# Mutating a nanobody against a Streptomyces calmodulin-binding protein

The target is a calmodulin-binding protein from an unclassified Streptomyces, and the sequence used here may be just one domain of it. The binding site combines a short strand and the loop after it with a second loop, a neighbouring strand and some helical surface.

Target sequence: MWVSIGTLALTMGQSGQAGAVGDAAYFNMRDITGHNLVIEITRPEVIKEAGDIVRSGEPKVVIGRIIKRAASYNPQWDFHYNPDTISLADAAIEVCDATIPYVEDHLDEVGGPFLPGLYGCPWTGRLTAEVTPR

Starting nanobody: QVQLQESGGGLEQPGGSLRLSCATSGVSSDTFLMGWYRQAPGKQRELVATFLLGTYKKYADFVEGRFTISRDNAKNTVYLQMNGLRPEDTAVYYCHAFIFNEETFKFTSYWGQGTQVTVSS

The predicted pose of the binder on its target:
């Protein structure tokens, strides 16, 4: 009949809560080469910090893991930063530094000796504005 | 809890050698950065040598093959072997860890107290 012993519905009965939708925010990052890359951020605490940085102009470095695939909000680049991995740092971190066009031109090499672990932290990159993707 | 304790600094003559040690606790072997920075009076703190992701080694250009970073994971200790010392190497040397905290979702720098290296001319 309905002996649901093997179903995990008892634990999954708590999974019907609607998730947050539309929580992502988008920020422009401009580096010393004059190029721009949109950064999507999904974590609320990081979104708030990014907004504060844009208002203050504080020079924080974006750190995140690179995805070697274009995102719709970055149509000119063949990569984007994983939105779930974005953090903002005070410290100068030379070891994961690369400009936006340098990453593009060396994308095949990302995740090997160049940018190990797929981490990027463009030293000269600055969040300049919150944006609305097209 | 992260703790970093440097030792091994001192006074040397040009061409001499020193070995710096950093005793660590609360630092895993695959920490993002684990290594050494230095700061001379009136200058900004600068990278000397670091492990990246536990395995890759990176050295500042001024090292010019004179320094070697190493580690002993059984002793939780990171070393900087400094050979061919020059007066320009005079600085406070800091042990440094750059660690991702999954609770705060932030990278944080941790620093030791520093150990003075002085190379007389």
């Amino acid at each position: 009949m309905w002996v649901s012993i093997g179903t995990l519905a008892l634990t999954m009965g708590q999974s019907g809560q609607a998730g947050a939708v539309g929580d992502a925010a988008y920020f422009n990052m401009r580096d010393i080469t004059g190029h721009n890359l949109v950064i999507e951020i999904t974590r609320p605490e990081v979104i708030k910090e990014a907004g504060d940085i844009v208002r203050s102009g504080e020079p924080k470095v974006v750190i995140g893991r690179i995805i070697k695939r274009a995102a719709s909000y970055n149509p000119q680049w063949d990569f984007h930063y994983n939105p779930d991995t974005i953090s903002l740092a005070d410290a100068a971190i030379e070891v994961c530094d690369a400009t936006i066009p340098y990453v593009e031109d060396h994308l095949d090499e990302v995740g090997g000796p160049f940018l190990p672990g797929l981490y990027g932290c463009p030293w000269t990159g600055r969040l300049t504005a919150e944006v609305t993707p097209r | 809890q992260v703790q970093l304790q440097e030792s091994g600094g001192g006074l040397e003559q040009p061409g001499g050698s020193l070995r710096l040690s950093c005793a660590t606790s609360g630092v895993s072997s695959d920490t993002f950065l684990m290594g050494w920075y230095r700061q001379a009076p009136g200058k900004q703190r600068e990278l000397v040598a670091t492990f990246l992701l536990g395995t890759y080694k990176k050295y500042a250009d001024f090292v010019e093959g004179r320094f070697t970073i190493s580690r002993d994971n059984a002793k939780n200790t990171v070393y900087l072997q400094m050979n061919g010392l020059r007066p320009e190497d005079t600085a406070v040397y800091y042990c440094h860890a750059f660690i991702f905290n999954e609770e705060t979702f932030k990278f944080t720098s941790y620093w030791g107290q520093g150990t003075q290296v002085t190379v007389s001319s």

Residues are numbered sequentially along each chain, without an antibody numbering scheme. The structures and binding changes described here all come from computation, with nothing measured.

At the start, the nanobody's CDR1 and CDR2 rest on the target's Ile93, Val95, Cys96, Pro116 and Tyr119. CDR3 reaches across Ile63 and Ser87 towards Arg43 and Glu49. Each round mutates the parent sequence, meaning the best design so far, and is judged against it.

## Round 1: Ser109Glu

Ser109, in the binder's CDR3, only grazes the target's Ala91. The prediction for Ser109Glu is unfavorable. The variant has no reliable pose, so there are no new contacts to explain the result, and the parent stays.

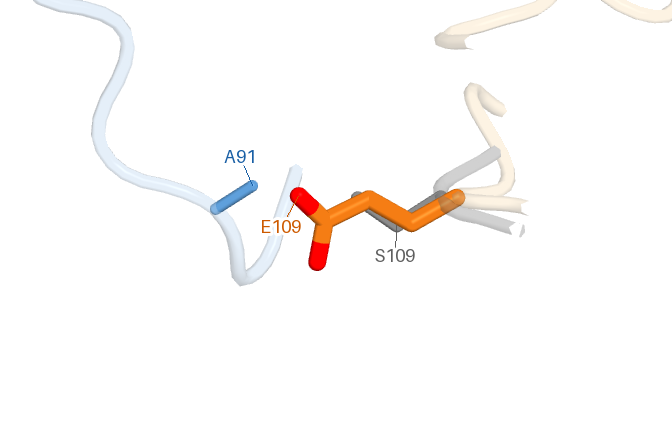
Ser109Glu near Ala91, with the old side chain in gray, the new one in orange and the target in blue. Each close-up shows one of several predicted models, with close polar atoms joined by dashes; only those that persist from model to model count as bonds in the text.

## Round 2: Leu33Ala

Leu33, in CDR1, lies against the target's Ile93 and Val95. The computed binding verdict on Leu33Ala: improved.

Alanine just brushes Ile93, but other binder residues make new contacts: Phe32 with Ile93, Tyr37 with Glu94 and Phe98 with Ala92. Meanwhile, Phe98 leaves the target's Ile63 and Phe105 leaves Asp84. A smaller side chain may let its neighbours settle onto the target's loop. Ala33 is carried forward.

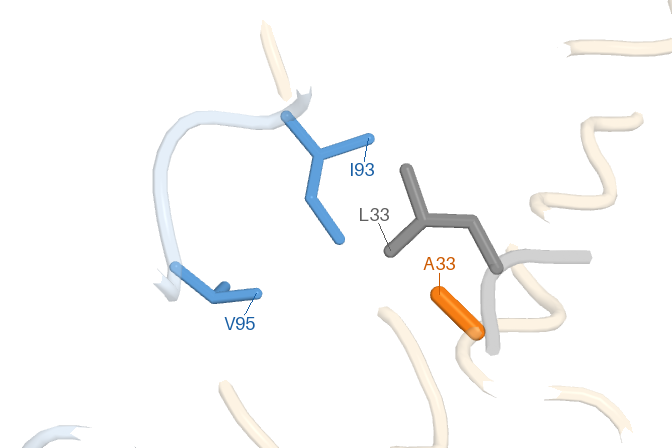
Leu33Ala beside the target's Ile93 and Val95.

## Round 3: Phe105Leu/Phe107Tyr

In CDR3, Phe105 touches the target's Arg43, Val46, Thr85 and Ser87, while Phe107 meets Ile63 and Tyr119. The Phe105Leu/Phe107Tyr variant is expected to bind much less tightly than the parent.

No dependable pose emerges. One mutation removes an aromatic ring and the other adds a hydroxyl, but this round cannot separate their effects. Neither is kept.

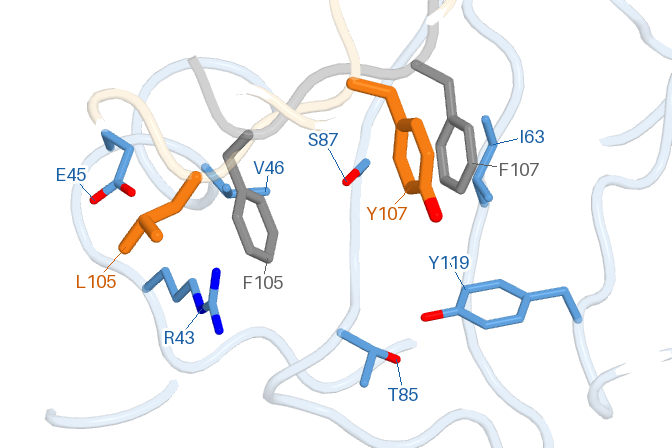
Phe105Leu/Phe107Tyr with the target's Arg43, Val46, Ile63, Thr85, Ser87 and Tyr119.

## Round 4: Ser109Glu

With Ala33 in the parent, Ser109 has no steady contact with the target. In a word, the prediction for Ser109Glu is worse.

The glutamate lightly touches the target's Ala91 and Ile93, and the binder's Phe105 trades packing against Ser87 for a backbone hydrogen bond to it. These small shifts don't explain the decline, and serine remains.

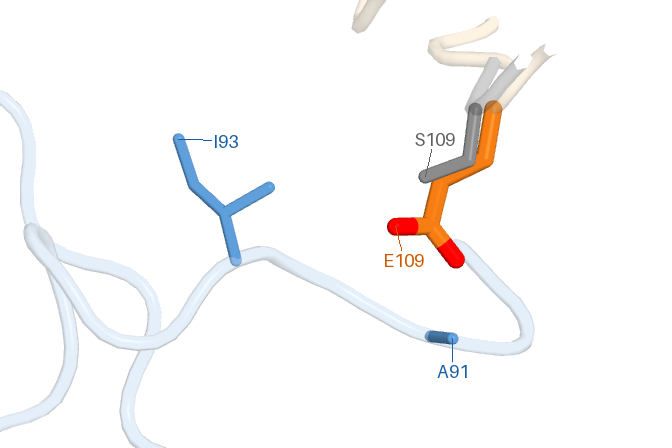
Ser109Glu near the target's Ala91 and Ile93.

## Round 5: Phe32Met

Phe32, in CDR1, sits against the target's Ile93 and Tyr119. With Phe32Met, the binder's modelled affinity falls sharply.

The complex cannot be placed with confidence. Methionine is hydrophobic too, but its flexible chain may be a poor substitute for a flat, rigid ring between these residues. The parent keeps Phe32.

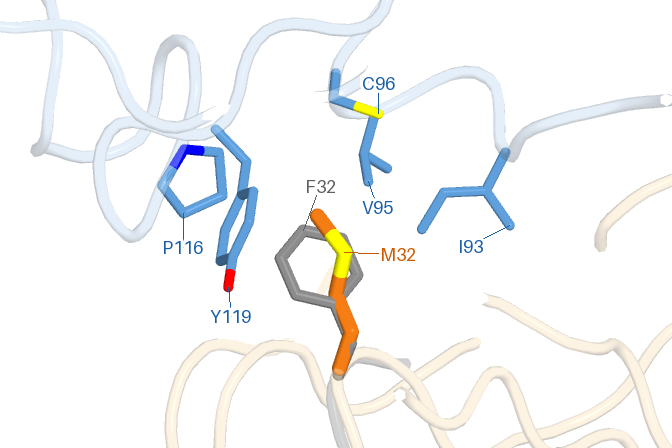
Phe32Met among the target's Ile93, Val95, Cys96, Pro116 and Tyr119.

## Round 6: Phe105Tyr

This mutation adds a hydroxyl to the CDR3 ring that contacts the target's Arg43, Val46, Thr85 and Ser87. Predicted affinity after Phe105Tyr turns out far lower.

There is no trustworthy pose to inspect. The site may have trouble accommodating a longer ring with a polar tip, and the mutation is dropped.

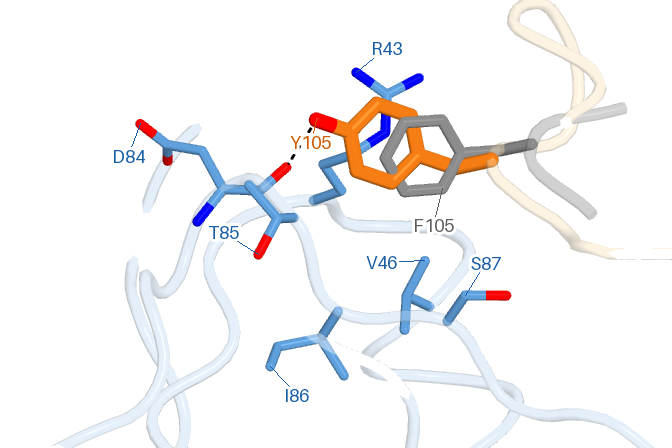
Phe105Tyr with the target's Arg43, Val46 and Asp84 through Ser87.

## Round 7: Leu52Phe

Leu52, in CDR2, touches the target's Val95 and Pro116. Leu52Phe comes out as favorable for predicted binding.

Phenylalanine keeps both partners and reaches Ile93 as well. Elsewhere, the binder's Leu47 picks up Glu94, Leu53 picks up Tyr119 and Phe98 returns to Ile63. The broader ring probably covers this hydrophobic patch more completely. Phe52 joins Ala33 in the parent.

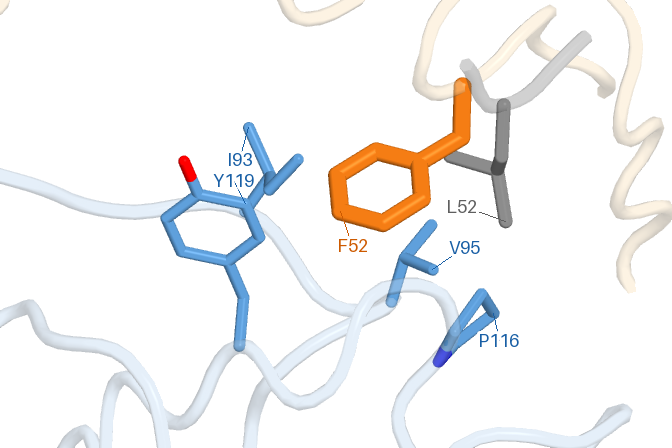
Leu52Phe beside the target's Ile93, Val95, Pro116 and Tyr119.

## Round 8: Phe52Ala

Phe52 now spans the target's Ile93, Val95 and Pro116. The modelled verdict on Phe52Ala is that binding worsens greatly.

Alanine reaches only Val95. The target's Tyr119 also loses the binder's Leu53, though it gains Phe107. A methyl group likely leaves too much of the patch uncovered, so Phe52 stays.

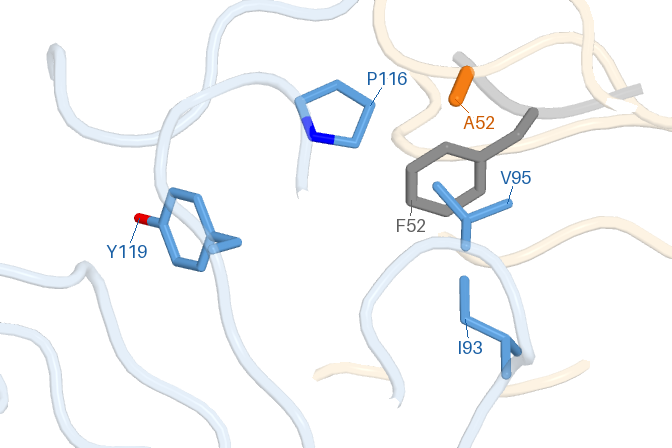
Phe52Ala with the target's Ile93, Val95, Pro116 and Tyr119.

## Round 9: Phe100Trp

Phe100, in CDR3, makes only glancing contact with the target's Ser87. On its own, Phe100Trp is predicted to leave the binder holding on far less tightly.

Tryptophan does press more fully against Ser87, but the binder's Lys106 loses its hydrogen bond to the backbone of Leu88. The bulkier ring may disturb how CDR3 lies along this strand. The parent is unchanged.

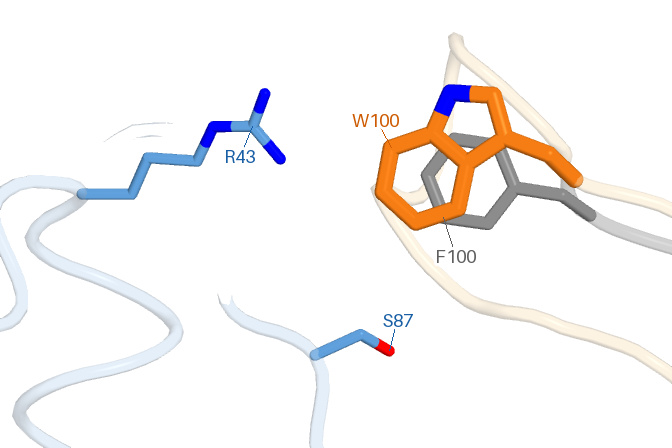
Phe100Trp near the target's Arg43 and Ser87.

## Round 10: Phe32Leu/Phe105Tyr

The binder's Phe32 contacts Ile93 and Tyr119. Its Phe105 rests on Arg43, Val46, Thr85 and Ile86, and makes a backbone hydrogen bond to Ser87. Summed up briefly, the computed result for Phe32Leu/Phe105Tyr is much worse.

Leu32 keeps the same partners. Tyr105 retains Arg43 and the bond to Ser87, and adds a hydrogen bond to Arg43, but no longer packs against Val46, Thr85 or Ile86. That lost packing could matter, although this pair alone cannot apportion the blame. Both mutations are discarded.

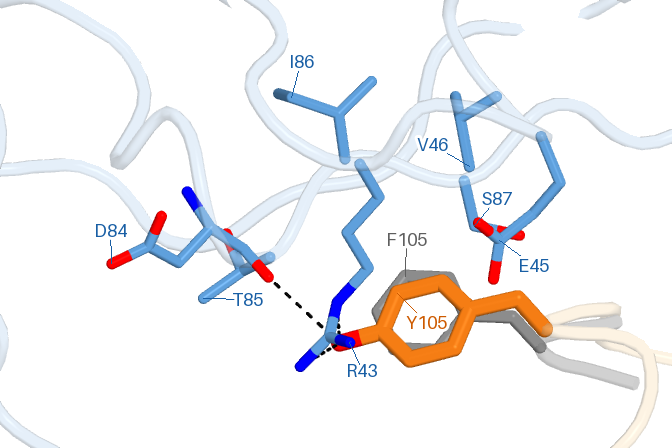
The Phe105Tyr half of the pair, with the target's Arg43, Val46 and Asp84 through Ser87.

## Round 11: Phe105Tyr

Here Phe105 alone changes, starting from the same contacts with the target's Arg43, Val46, Thr85, Ile86 and Ser87. Through Phe105Tyr, the binder's expected affinity falls.

Tyrosine stays against Arg43 and Val46 and hydrogen-bonds to the backbone of Asp84. However, it gives up Thr85, Ile86 and the bond to Ser87, and the binder's Lys106 loses its bond to Leu88. The hydroxyl seems to find a partner at the expense of the loop's fit, so Phe105 stays. The decline is milder than in round 10, suggesting that Phe32Leu carried a cost of its own.

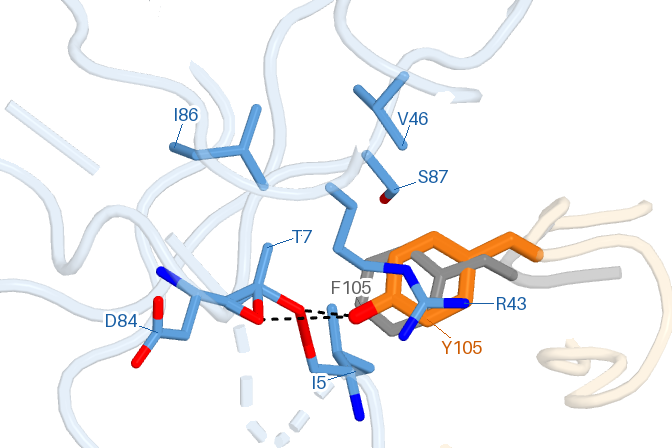
Phe105Tyr among the target's Arg43, Val46, Asp84, Ile86 and Ser87.

## Round 12: Ser109Glu

In the parent with Ala33 and Phe52, Ser109 still makes no consistent target contact. Computed affinity following Ser109Glu turns out higher.

Glutamate now packs against the target's Ala91, as does the binder's Phe98, while Phe32 gains Cys96. No salt bridge appears, so the benefit may come from the side chain's length. Only Leu52Phe separates this parent from the one in round 4, which suggests that Glu109 depends on how the rest of the binder sits. It is carried forward.

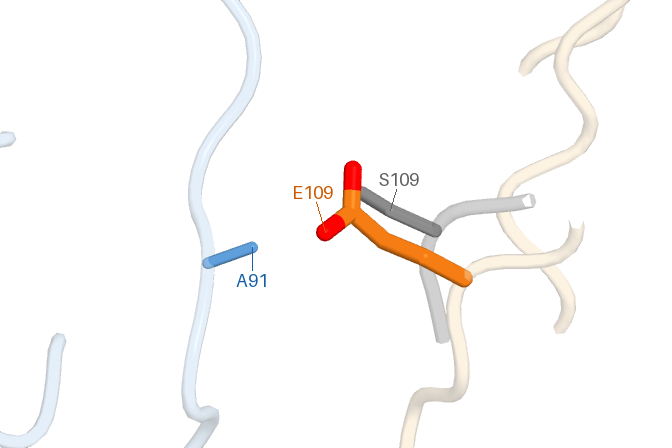
Ser109Glu next to the target's Ala91.

## Round 13: Tyr56Lys

Tyr56, in CDR2, lies against the target's Pro116. For binding this target, Tyr56Lys is predicted to be strongly unfavorable.

The variant yields no convincing pose. Aromatic rings often stack well on proline, and a flexible, charged lysine probably cannot supply the same surface. Tyr56 remains.

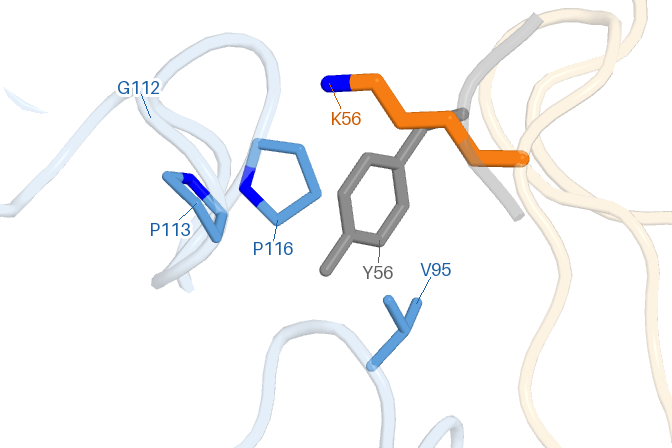
Tyr56Lys with the target's Val95, Gly112, Pro113 and Pro116.

## Round 14: Lys58His/Phe107Tyr

Lys58, in CDR2, touches the target's Val95, and Phe107, in CDR3, touches Ile63 and Ser87. The predicted binding verdict for Lys58His/Phe107Tyr: improved.

Both new side chains keep their predecessors' partners. The binder's Phe52 gains Cys96 and Phe98 gains Ala92, while Phe32 loses Ile93 and Phe105 loses Val46. These exchanges offer no clear explanation, and neither mutation can be credited separately. Both enter the parent. Tyrosine is evidently acceptable at 107 here, hinting that Phe105Leu was the problem in round 3.

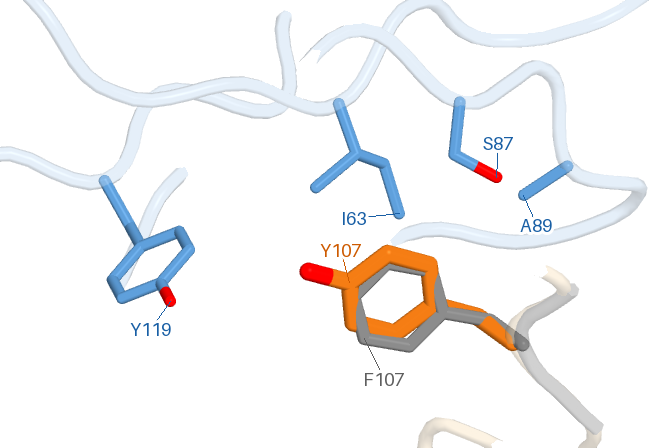
The Phe107Tyr half of the pair, with the target's Ile63, Ser87, Ala89 and Tyr119.

## Round 15: Phe105Met

The binder's Phe105 now contacts Arg43, Thr85, Ile86 and Ser87, with its backbone hydrogen-bonded to Ser87. Taken alone, the Phe105Met variant is expected to bind far more weakly than the parent.

Methionine merely skims the target's Arg43, Glu45 and Ser87. The binder's Lys106 loses its bond to Leu88 and Phe98 loses Ala92, though Phe52 gains Tyr119. Alongside the leucine and tyrosine variants, this suggests a site suited to a rigid ring with no polar tip. Phe105 is retained.

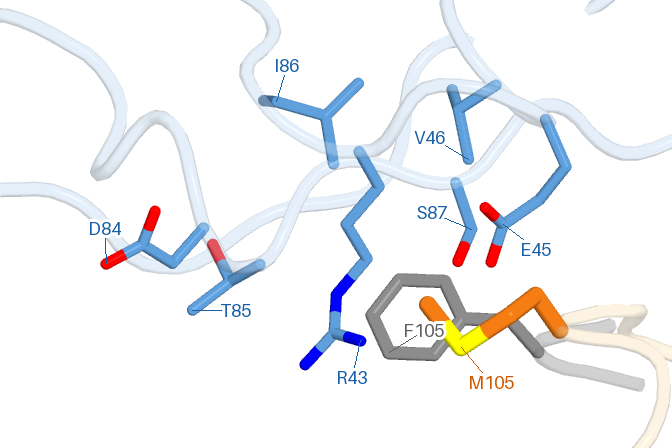
Phe105Met with the target's Arg43, Glu45, Val46 and Asp84 through Ser87.

## Round 16: Phe52Leu

Phe52 covers the target's Val95, Cys96 and Pro116, and this mutation restores the starting residue. The short version of the prediction for Phe52Leu is far worse.

Leucine holds Val95 and Pro116 but misses Cys96. New contacts from the binder's Phe32 to Ile93 and Tyr37 to Glu94 apparently don't compensate. As in rounds 7 and 8, the patch seems to prefer the larger ring, which stays.

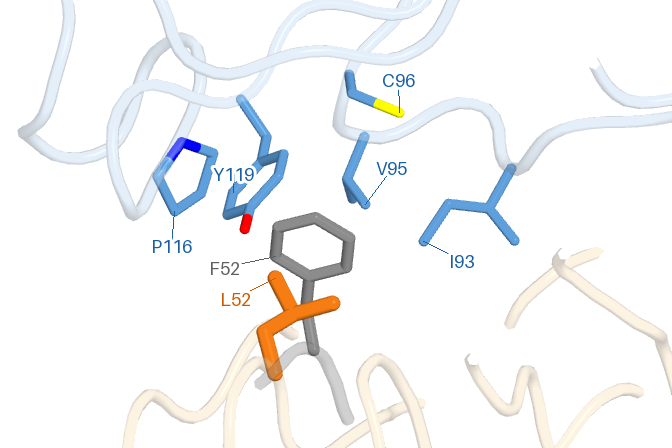
Phe52Leu beside the target's Ile93, Val95, Cys96, Pro116 and Tyr119.

## Round 17: Tyr107Asp

Tyr107, in CDR3, rests against the target's Ile63 and Ser87. When the binder takes Tyr107Asp, its modelled affinity drops steeply.

No reliable pose is found. Aspartate removes the ring shared by phenylalanine and tyrosine and would put a charge beside hydrophobic Ile63, either of which could be costly. The parent keeps Tyr107.

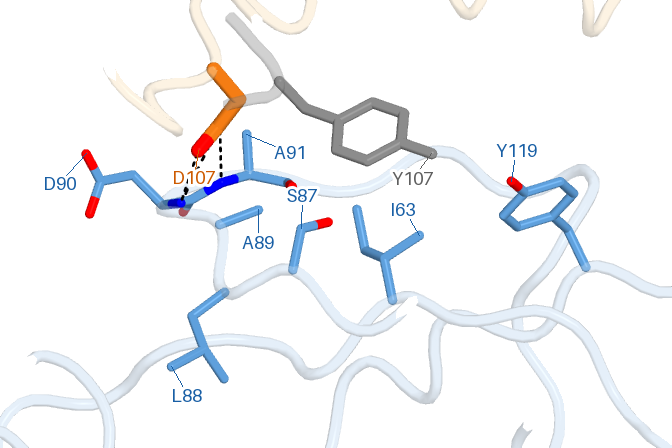
Tyr107Asp with the target's Ile63, Ser87 through Ala91, and Tyr119.

## Round 18: Ala33Pro

Ala33, in CDR1, has only slight contact with the target's Ile93. Predicted affinity after Ala33Pro is much lower.

The variant's position on the target is uncertain. Proline is fairly small, but it restricts the backbone and lacks an amide hydrogen, so it may distort CDR1 next to Phe32. Alanine stays.

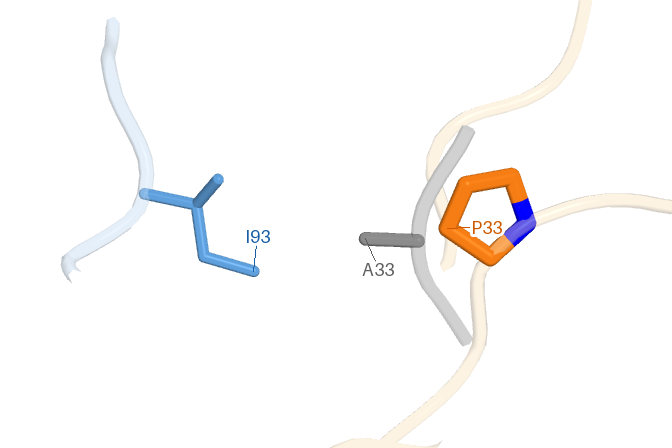
Ala33Pro laid onto the earlier design's pose, beside the target's Ile93.

## The best design

The best design is the one from round 14, carrying Leu33Ala/Leu52Phe/Lys58His/Phe107Tyr/Ser109Glu. It is predicted to bind far better than the starting nanobody, and its interface is modelled with confidence.

Final nanobody: QVQLQESGGGLEQPGGSLRLSCATSGVSSDTFAMGWYRQAPGKQRELVATFFLGTYKHYADFVEGRFTISRDNAKNTVYLQMNGLRPEDTAVYYCHAFIFNEETFKYTEYWGQGTQVTVSS

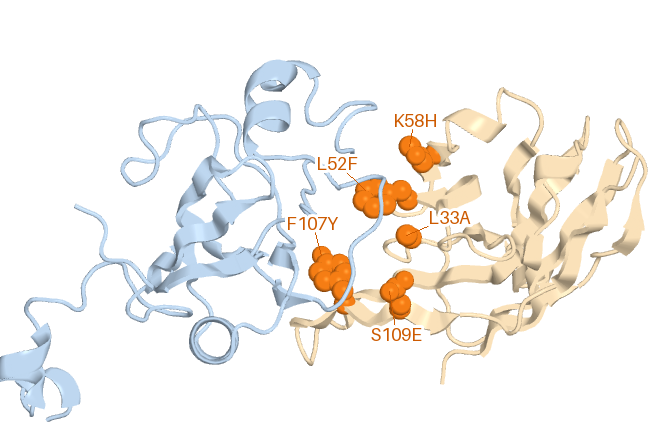
The whole final complex, with the target in pale blue, the binder in pale orange and the side chains that differ from the start as orange spheres.

## What this target wants from a binder

The predictions favor aromatic side chains over the target's hydrophobic loop residues. In the binder, that means Phe52 on Val95, Cys96 and Pro116, Tyr56 on Pro113 and Pro116, and Phe32 on Cys96 and Tyr119. Position 33 does best with a small residue other than proline.

In CDR3, they favor phenylalanine at 105, against the target's Arg43 and Thr85 through Ser87, and an aromatic ring at 107, against Ile63. The binder's Phe98 spans Ile63 and Ala91 through Ile93. Its Lys106 forms a salt bridge with Glu49 and a hydrogen bond to the backbone of Leu88, despite the like charge of the target's Lys60 nearby. Neither position was mutated, but losing that hydrogen bond repeatedly accompanies weaker predicted binding.

Other preferences are conditional: Glu109 helps only in a parent that has Phe52, and His58 and Tyr107 are supported only as a pair. The predictions argue against replacing the rings at 32, 52, 56, 105 or 107 with smaller, flexible or charged side chains, adding a hydroxyl at 105, or enlarging position 100 to tryptophan.